Replacements in an antibody Fv directed at a DUF5615 domain-containing protein

Target, a DUF5615 domain-containing protein from Halobacteriales: MKLLCDEHVPPAVANALRGEGIDAASLSEELGSGTKDTDLLDYAAKREYIILTNDTDFVGETGHAGILYYDDQQVSPRELAGAIRNVDDRLPDEELVDRTLFVPDGWV

Starting Fv, numbered sequentially along each chain (H: heavy, L: light; target residues take no prefix): VH: EVQLQQSGPELVKPGASVKISCKASGYTFTKSFLHWVKQSHGKSLEWVGYTVLGIDKTGYNQKFKSKATLTLDNSSRTAYMELRSLTSEDSAVYYCVRTPQGALFSEFGYWGQGTTLTVSS VL: DIKMTQSPSSMYASLGERVTITCKASQGIRKFLSWFQQKPGKSPKTLIYRASNLADGVPSRFSGSGSGQDYSLTISSLEYEDMGIYYCLQDAKQPLTFGAGTKLELK

Here is the predicted structure of the unmutated complex.
């Protein structure tokens, strides 16, 4: 899977994802800081990025290649990266299109 | 085990409003979608919209946006559907439906028992 | 909105018979289709999700198949307890939409 981490994703999470062999890009590196949600969705959809976010505004929305939602108050970088590894192993990317999946719960 | 307990049957007059509840219980707090489904005449099923257990997010079928208001009390794990300006067309059984942990948006796993609404003049 | 055309609207079948119920979507739904069974006076029960995945506790005589616009539910050998109404649901595109149902009766 190709994963785009929004600017609120801690660097430790992005590093743990890369340690699991996941192609994780940072929004700030791709588009710069201060990017609007609508521009993020458009950028990710055109490049088939699945978005990793803690922003509730994305939950249940459509017009994207997939949303992985995590709660930043409960995130362990290692647990979250392992859960996302398990998602990538079990679900084809096409099954995430227009969908929200909550992580890490149910994927550990 | 996960259980969805809905409020009891309602008999109401046209023009009134009603609030139907759906309480989630049975396992540890997790984020999941909770959907509302209308069943007219014991056969016709229509999707009303959803709330998200654990966060403040709601989405609607546009057909129902002027009829229904979906809310959630996270502290009591209770979802609510308010139906307003009732007519006989609103007479139906209403279900709440929860997605399982780790499931996609509309993998319906757990159905409430249904709440019968009768609107009579 | 995606229209779901479910066939037949009703049918009779004998115990032990293979039964097939179909749903056709007005456009491709990428296997985002579920099947439900509803017995009289009861809530619907999920049988199949994502076109072909058997839900927990559902007997192995139930199976789902299909792709694109065309989907089927099959009961390999009909049992008395399988009477009821069967519905499909697409969840590829909001609003989510149901088929009109298939009533399955013995005999």
């Amino acid at each position: 899977m190709k994963l785009l981490c929004d600017e609120h994703v801690p660097p430790a999470v992005a590093n743990a994802l890369r340690g699991e062999g996941i192609d994780a890009a940072s929004l700030s590196e791709e588009l710069g800081s201060g990017t609007k949600d609508t521009d993020l969705l458009d950028y990710a959809a055109k490049r088939e990025y699945i978005i990793l976010t803690n922003d509730t505004d994305f939950v249940g929305e459509t017009g994207h290649a997939g949303i992985l939602y995590y709660d930043d108050q409960q995130v362990s970088p290692r647990e979250l990266a392992g859960a996302i590894r398990n998602v990538d192993d079990r679900l084809p990317d096409e099954e995430l299109v227009d969908r929200t999946l909550f992580v890490p719960d149910g994927w550990v | 085990e996960v259980q969805l307990q809905q409020s009891g049957p309602e008999l109401v007059k046209p023009g009134a409003s009603v609030k139907i509840s759906c309480k989630a219980s049975g396992y540890t707090f997790t984020k999941s979608f909770l959907h509302w489904v209308k069943q007219s005449h014991g056969k016709s099923l229509e999707w009303v919209g959803y709330t998200v257990l654990g966060i403040d997010k709601t989405g609607y079928n546009q057909k129902f946006k002027s009829k229904a208001t979906l809310t959630l009390d996270n502290s009591s794990r209770t979802a609510y559907m308010e139906l307003r300006s009732l007519t006989s067309e609103d007479s139906a059984v209403y279900y709440c439906v929860r997605t399982p942990q780790g499931a996609l948006f509309s993998e319906f796993g757990y159905w409430g028992q249904g709440t019968t609404l009768t609107v009579s003049s | 909105d995606i229209k779901m055309t479910q066939s037949p609207s009703s049918m009779y079948a004998s115990l032990g018979e293979r039964v097939t119920i179909t749903c056709k979507a007005s456009q491709g739904i990428r296997k985002f289709l579920s099947w439900f069974q509803q017995k009289p006076g009861k809530s619907p029960k999920t049988l199949i999700y994502r076109a072909s995945n058997l839900a927990d506790g559902v007997p192995s005589r139930f199976s789902g198949s299909g792709s694109g616009q065309d989907y089927s539910l099959t009961i390999s050998s009909l049992e008395y307890e399988d009477m009821g109404i069967y519905y499909c649901l697409q969840d590829a595109k909001q609003p989510l939409t149901f088929g009109a149902g298939t009533k399955l009766e013995l005999k």

All structures and binding outcomes here are computed, not measured.

(1) L:p.Gln94Thr replaces a CDR-L3 glutamine that hydrogen-bonds to the Gly60 backbone. Predicted affinity is compromised relative to the template, the best design so far. Threonine makes no lasting contact, probably being too short to reach, and L:Arg30 loses its packing against Val97.

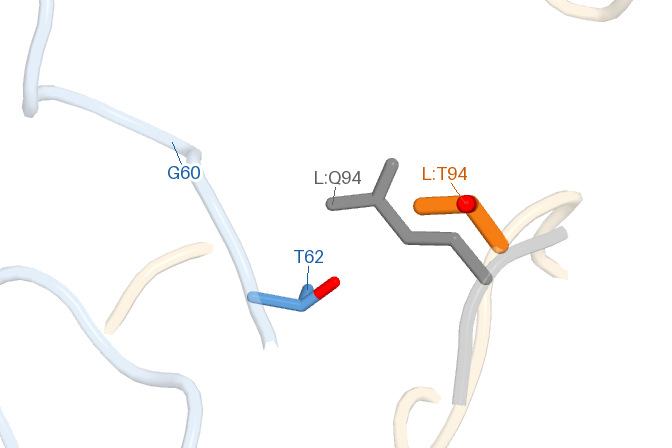
L:p.Gln94Thr near Gly60 and Thr62, with the old side chain gray, the new one orange and target residues blue. In every panel, a dashed line is a polar contact in that particular model; the text counts only contacts that most of the models share.

(2) H:p.Phe33Met replaces a CDR-H1 ring lying against Val59, Gly60, Thr100 and Phe102. Modelled association is strongly disfavored relative to the template. No reliable pose emerges, suggesting that flexible methionine cannot substitute for a flat ring on this largely nonpolar patch.

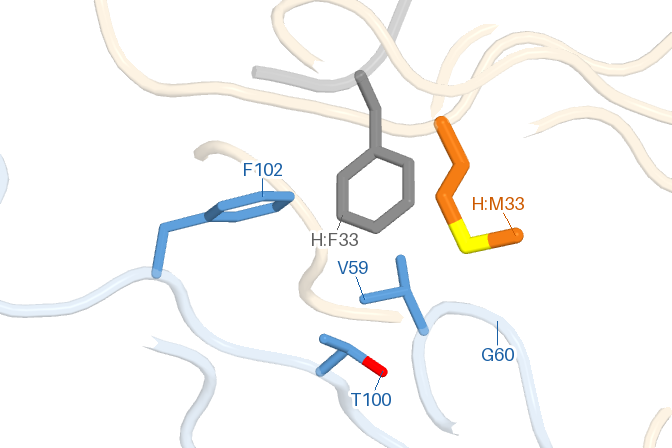
H:p.Phe33Met with Val59, Gly60, Thr100 and Phe102.

(3) L:p.Arg30Asn changes a CDR-L1 arginine that packs against Val97 and forms a salt bridge with Asp98. Versus the template, the variant is predicted to be a much weaker binder. Asparagine finds no stable partner, and H:Gln101 loses Gly106. In this background, nothing appears to make up for the lost charge and reach.

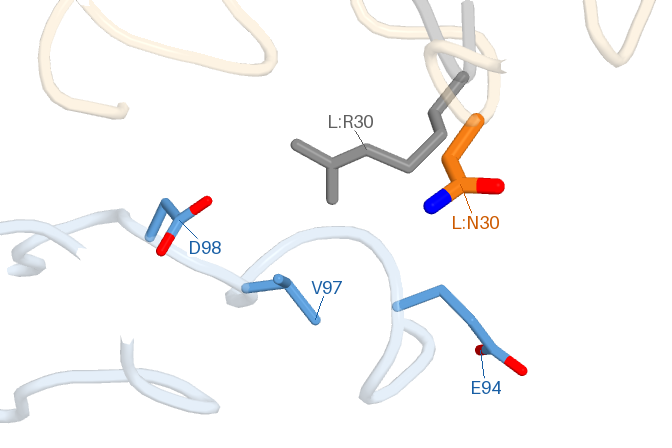
L:p.Arg30Asn with Glu94, Val97 and Asp98.

(4) H:p.Thr30Phe replaces a CDR-H1 threonine resting on Asp105. Computed affinity increases, and the variant becomes the template. The new ring has no consistent target contact, so the contacts do not explain the gain.

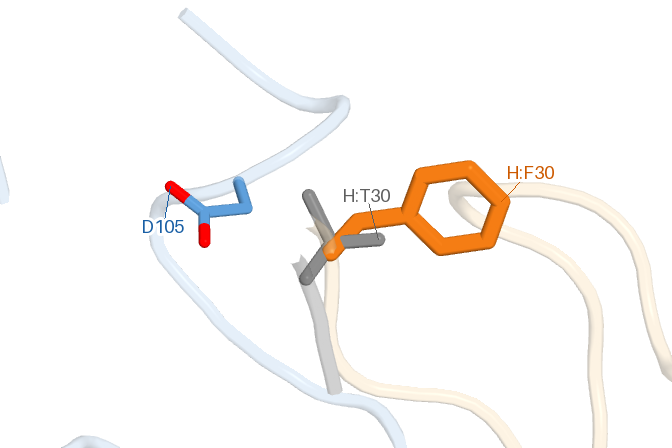
H:p.Thr30Phe beside Asp105.

(5) H:p.Lys31Ser + H:p.Phe33Leu + H:p.Leu104Tyr + L:p.Gln94Gly alters three loops. H:Lys31 touches Tyr69 and Phe102 and pairs with Asp71, H:Phe33 covers the patch around Val59, H:Leu104 meets Arg99, and L:Gln94 bonds to Gly60. Predicted affinity is severely compromised. The complex cannot be modelled with confidence, and no single replacement can be blamed, although variants 1 and 2 show that two of these positions are sensitive.

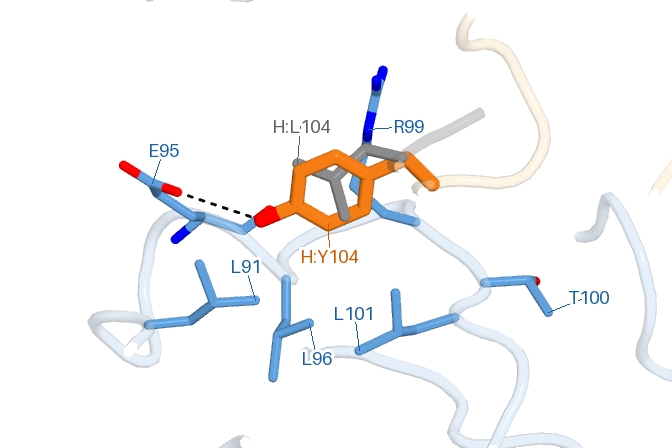
H:p.Leu104Tyr with Leu91, Glu95, Leu96, Arg99, Thr100 and Leu101.

(6) H:p.Ile55Val + H:p.Ser106Glu + L:p.Arg30Asn + L:p.Phe32Tyr also spans both chains. H:Ile55 packs against Thr56, Val59 and Tyr69, H:Ser106 has no regular partner, L:Arg30 engages Val97 and Asp98, and L:Phe32 lies on Glu95 and Arg99. Modelled association is favored over the template, and all four replacements are carried forward.

L:Tyr32 keeps Arg99 and hydrogen-bonds to the backbone of Glu94 and Val97, which L:Asn30 only grazes. H:Glu106 forms a salt bridge with Arg99, while H:Val55 gives up Val59. Elsewhere, H:Phe30 settles on Asp105 and Gly106, H:Lys31 trades its Asp71 salt bridge for bonding to Asp105, and H:Gln101 and H:Leu104 release Gly106 and Arg99, respectively. The new bonds may offset the arginine loss that was costly in variant 3, but this variant cannot apportion credit.

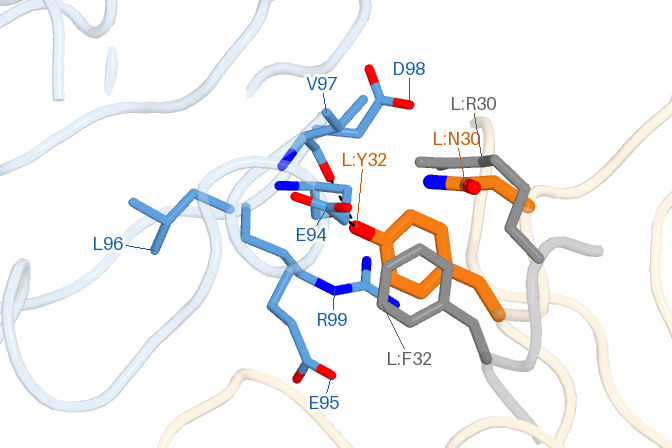
L:p.Phe32Tyr + L:p.Arg30Asn beside the target stretch from Glu94 to Arg99.

(7) H:p.Leu104Val shortens a CDR-H3 residue now touching Leu91 and Trp107. The variant is predicted to bind about as well as the template, which is retained. Valine holds neither contact, while H:Val52 gains Val59. The leucine's packing therefore seems dispensable.

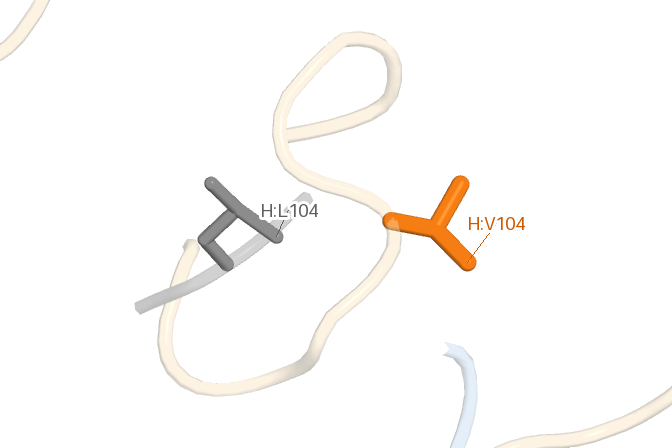
H:p.Leu104Val, with the old binder laid onto the new pose and no target residue close enough to draw.

(8) H:p.Lys31Ile + H:p.Asp56Gln + H:p.Glu106His + L:p.Arg50Thr changes four charged residues. H:Lys31 packs against Tyr69 and Phe102 and pairs with Asp105, H:Asp56 skims Thr56, H:Glu106 pairs with Arg99, and L:Arg50 pairs with Glu95. Computed affinity decreases sharply relative to the template. No dependable pose is found. Lost charge pairing is a plausible cause, though the individual effects are unresolved.

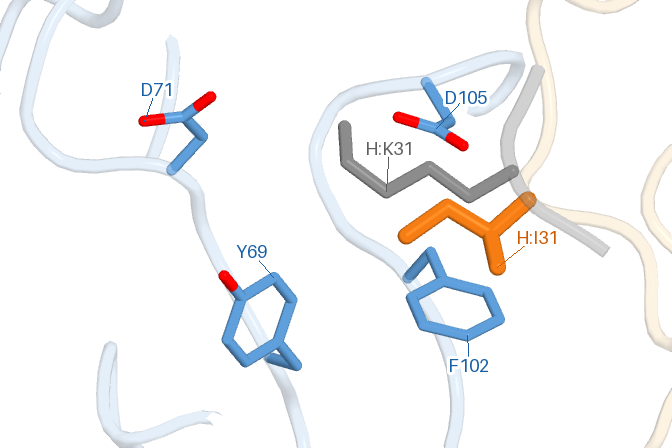
H:p.Lys31Ile laid onto the earlier design's pose, with Tyr69, Asp71, Phe102 and Asp105.

(9) H:p.Phe30Thr + H:p.Lys31Ser + L:p.Asn30Tyr + L:p.Tyr32Phe alters CDR-H1 and CDR-L1. The heavy-chain pair contacts Tyr69, Phe102, Asp105 and Gly106, while L:Tyr32 bonds to the backbone beside the loosely engaged L:Asn30. Predicted affinity is severely compromised. The binder's placement becomes uncertain, perhaps because both loops give up polar anchors at once.

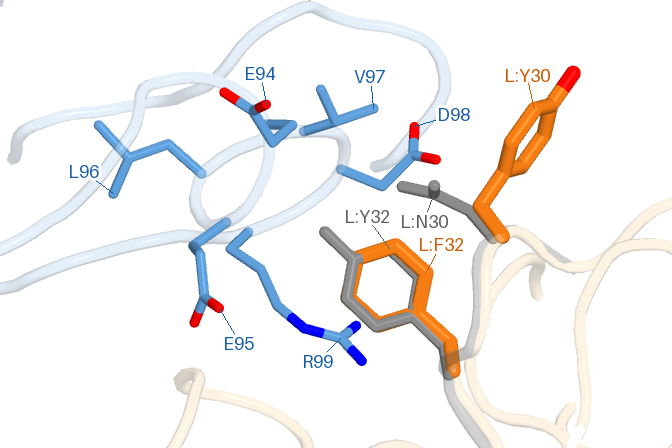
L:p.Tyr32Phe + L:p.Asn30Tyr laid onto the earlier design's pose, with Glu94 through Arg99.

(10) H:p.Lys31Ser alone removes the lysine that lies along Tyr69 and Phe102 and holds Asp105 by a salt bridge and a backbone hydrogen bond. Modelled association is strongly disfavored relative to the template. Serine retains only Phe102, and a new bond from H:Lys57 to the Asp57 backbone does not compensate. The site apparently needs a long chain to cover the aromatic rings and a positive tip for the nearby aspartates. This loss may also contribute to variants 5 and 9.

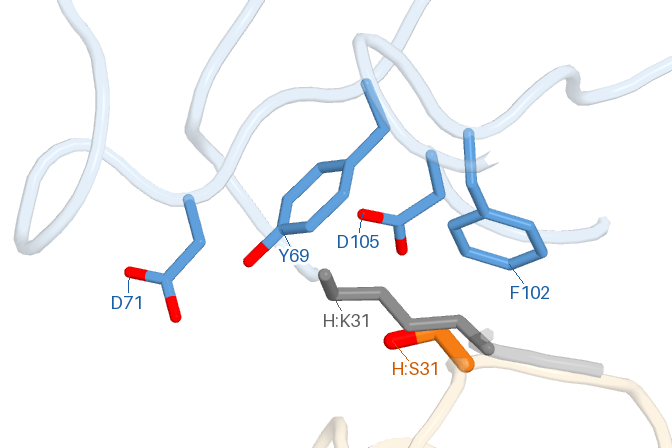
H:p.Lys31Ser with Tyr69, Asp71, Phe102 and Asp105.

(11) L:p.Tyr32Phe removes the hydroxyl from the residue that bonds to the Glu94 and Val97 backbone and rests on Arg99. Versus the template, the variant is predicted to be the weaker binder. Phenylalanine packs against Glu95 and Arg99 but makes no hydrogen bonds, which implicates the hydroxyl in the gain of variant 6.

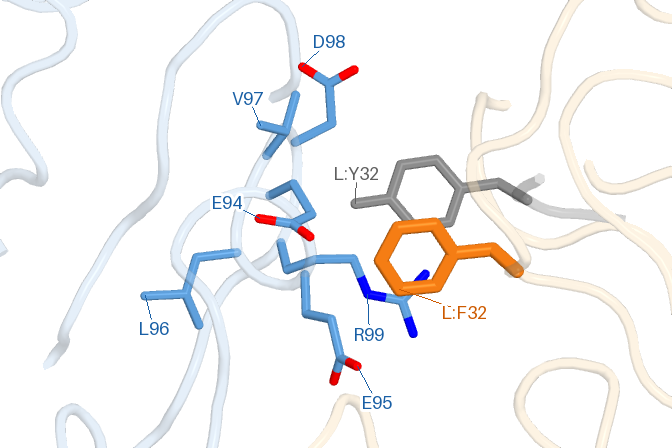
L:p.Tyr32Phe beside Glu94 through Arg99.

(12) H:p.Glu106Tyr replaces the CDR-H3 glutamate that packs and pairs with Arg99. Computed affinity roughly matches that of the template, which stays. Tyrosine still lies against Arg99, and H:Lys31 regains its salt bridge with Asp71. A negative charge seems optional here, at least when a ring can meet the arginine.

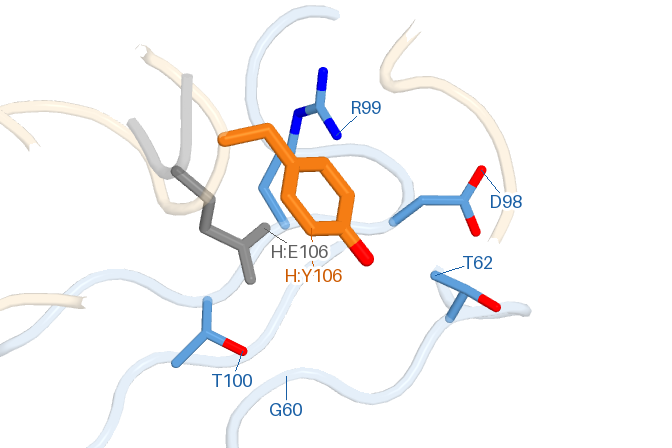
H:p.Glu106Tyr with Gly60, Thr62, Asp98, Arg99 and Thr100.

(13) L:p.Asp91Asn neutralizes a CDR-L3 aspartate that holds Arg99 through a salt bridge and a backbone hydrogen bond. Predicted affinity is compromised. The backbone bond persists and H:Phe105 gains Leu101, but the salt bridge becomes an ordinary hydrogen bond. Since the two side chains are similar in shape, charge is the likely difference.

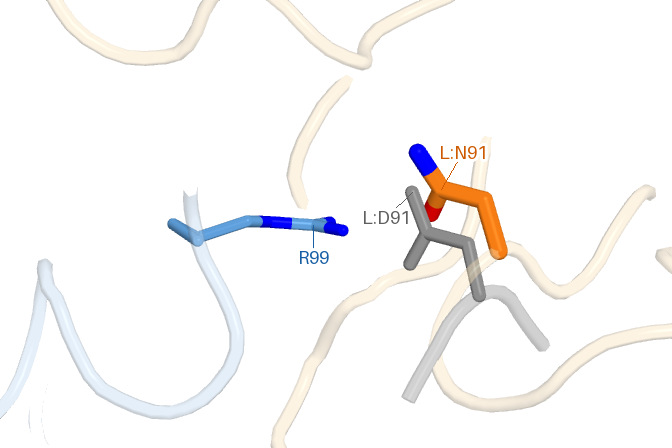
L:p.Asp91Asn facing Arg99.

(14) L:p.Ala92Pro replaces a CDR-L3 alanine in marginal contact with Thr62 and Asp98. Modelled association is favored, making this variant the template. Proline packs against Thr62, Asp98 and Arg99, and H:Lys57 gains a bond to the Asp57 backbone. The ring probably fills spare room and may stiffen the loop next to L:Asp91.

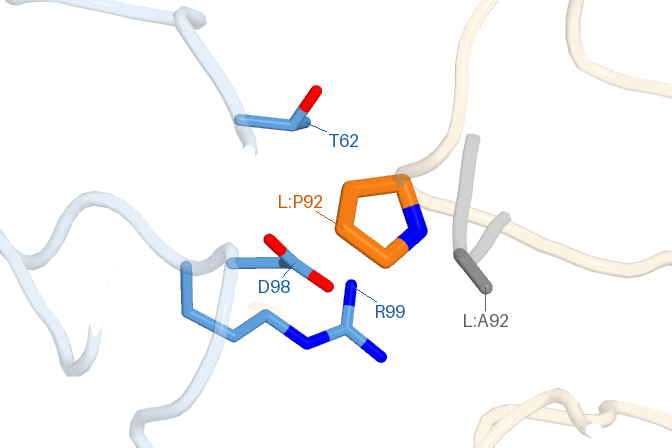
L:p.Ala92Pro, with the old binder laid onto the new pose, beside Thr62, Asp98 and Arg99.

(15) H:p.Gly102Glu adds a side chain where CDR-H3 just brushes Trp107. The variant is predicted to be about as good a binder as the template, which is kept. The glutamate finds no lasting partner. H:Gln101 bonds to the Asp105 backbone and both H:Phe105 and H:Glu107 engage Arg99, while H:Lys31 loses its packing on Asp71. These shifts seem to yield no net benefit.

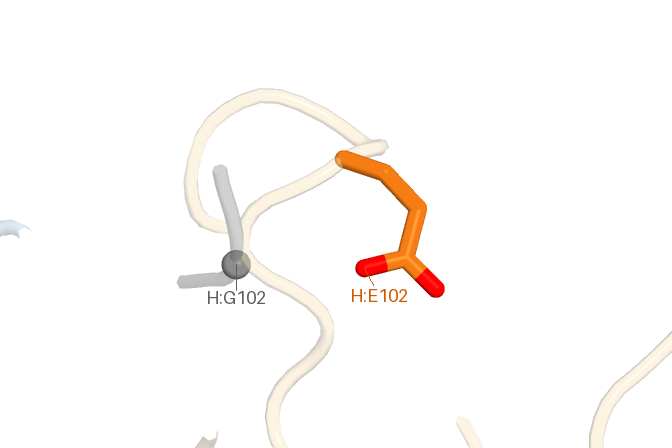
H:p.Gly102Glu, with the old binder laid onto the new pose and no target residue within drawing range.

(16) H:p.Leu104Pro replaces a leucine that has no persistent target contact in the current template. Computed affinity is about level, and the template stands. Proline is equally disengaged, consistent with the tolerance seen in variant 7.

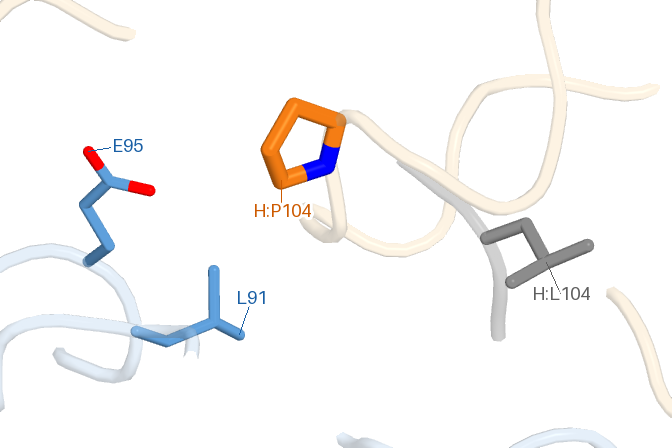
H:p.Leu104Pro, with the old binder laid onto the new pose, near Leu91 and Glu95.

(17) H:p.Phe105Leu replaces a CDR-H3 ring packed against Leu91, Leu101 and Trp107. Predicted affinity is essentially unaltered, and the replacement is not adopted. Leucine keeps only Trp107, suggesting that full coverage of this hydrophobic patch adds little.

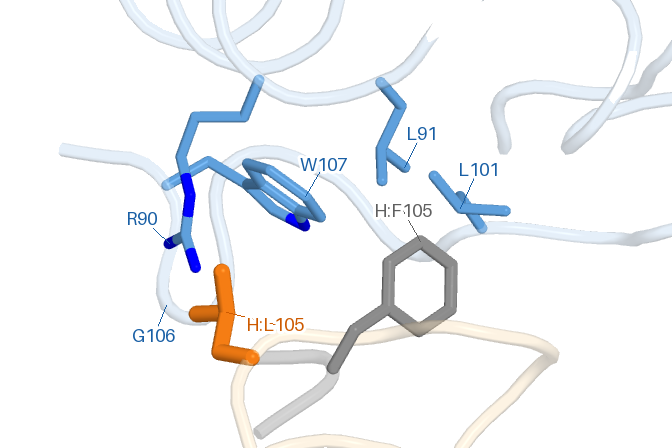
H:p.Phe105Leu with Arg90, Leu91, Leu101, Gly106 and Trp107.

The best design overall is variant 14, which carries H:p.Thr30Phe + H:p.Ile55Val + H:p.Ser106Glu + L:p.Arg30Asn + L:p.Phe32Tyr + L:p.Ala92Pro. Its interface is modelled with confidence, and its predicted binding is far better than that of the starting Fv.

Final sequence: VH: EVQLQQSGPELVKPGASVKISCKASGYTFFKSFLHWVKQSHGKSLEWVGYTVLGVDKTGYNQKFKSKATLTLDNSSRTAYMELRSLTSEDSAVYYCVRTPQGALFEEFGYWGQGTTLTVSS VL: DIKMTQSPSSMYASLGERVTITCKASQGINKYLSWFQQKPGKSPKTLIYRASNLADGVPSRFSGSGSGQDYSLTISSLEYEDMGIYYCLQDPKQPLTFGAGTKLELK

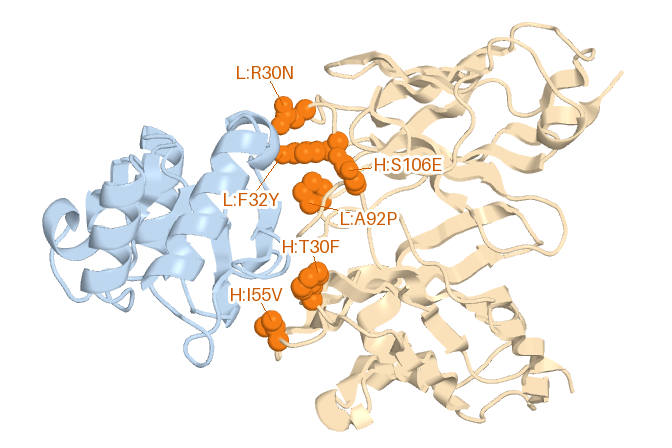
The final complex, with the target pale blue, the binder pale orange and side chains that differ from the start as orange spheres.

For this target, the predictions favor an interface anchored by CDR-H1 and the light-chain loops. They favor a long, positive side chain at H:Lys31, running over Tyr69 and Phe102 toward Asp71 and Asp105, and an aromatic ring at H:Phe33, covering Val59, Gly60, Thr100 and Phe102. Phenylalanine is also preferred to threonine at H:30, for less certain reasons.

On the light chain, they favor a hydroxyl-bearing ring at L:Tyr32 for the backbone from Glu94 to Val97, and a compact proline at L:92. An acid is preferred at L:Asp91 beside Arg99, although the final model shows only its backbone bond, and L:Gln94 supplies the reach to Gly60. H:Lys57 and L:Arg50 pair with Glu61 and Glu95, respectively, but neither is tested alone.

The models argue against shortening H:Lys31 or L:Gln94, removing the H:Phe33 ring or the L:Tyr32 hydroxyl, neutralizing L:Asp91, and giving up L:Arg30 without compensating contacts. CDR-H3 positions 102, 104, 105 and 106 tolerate the single replacements tried, with no predicted gain.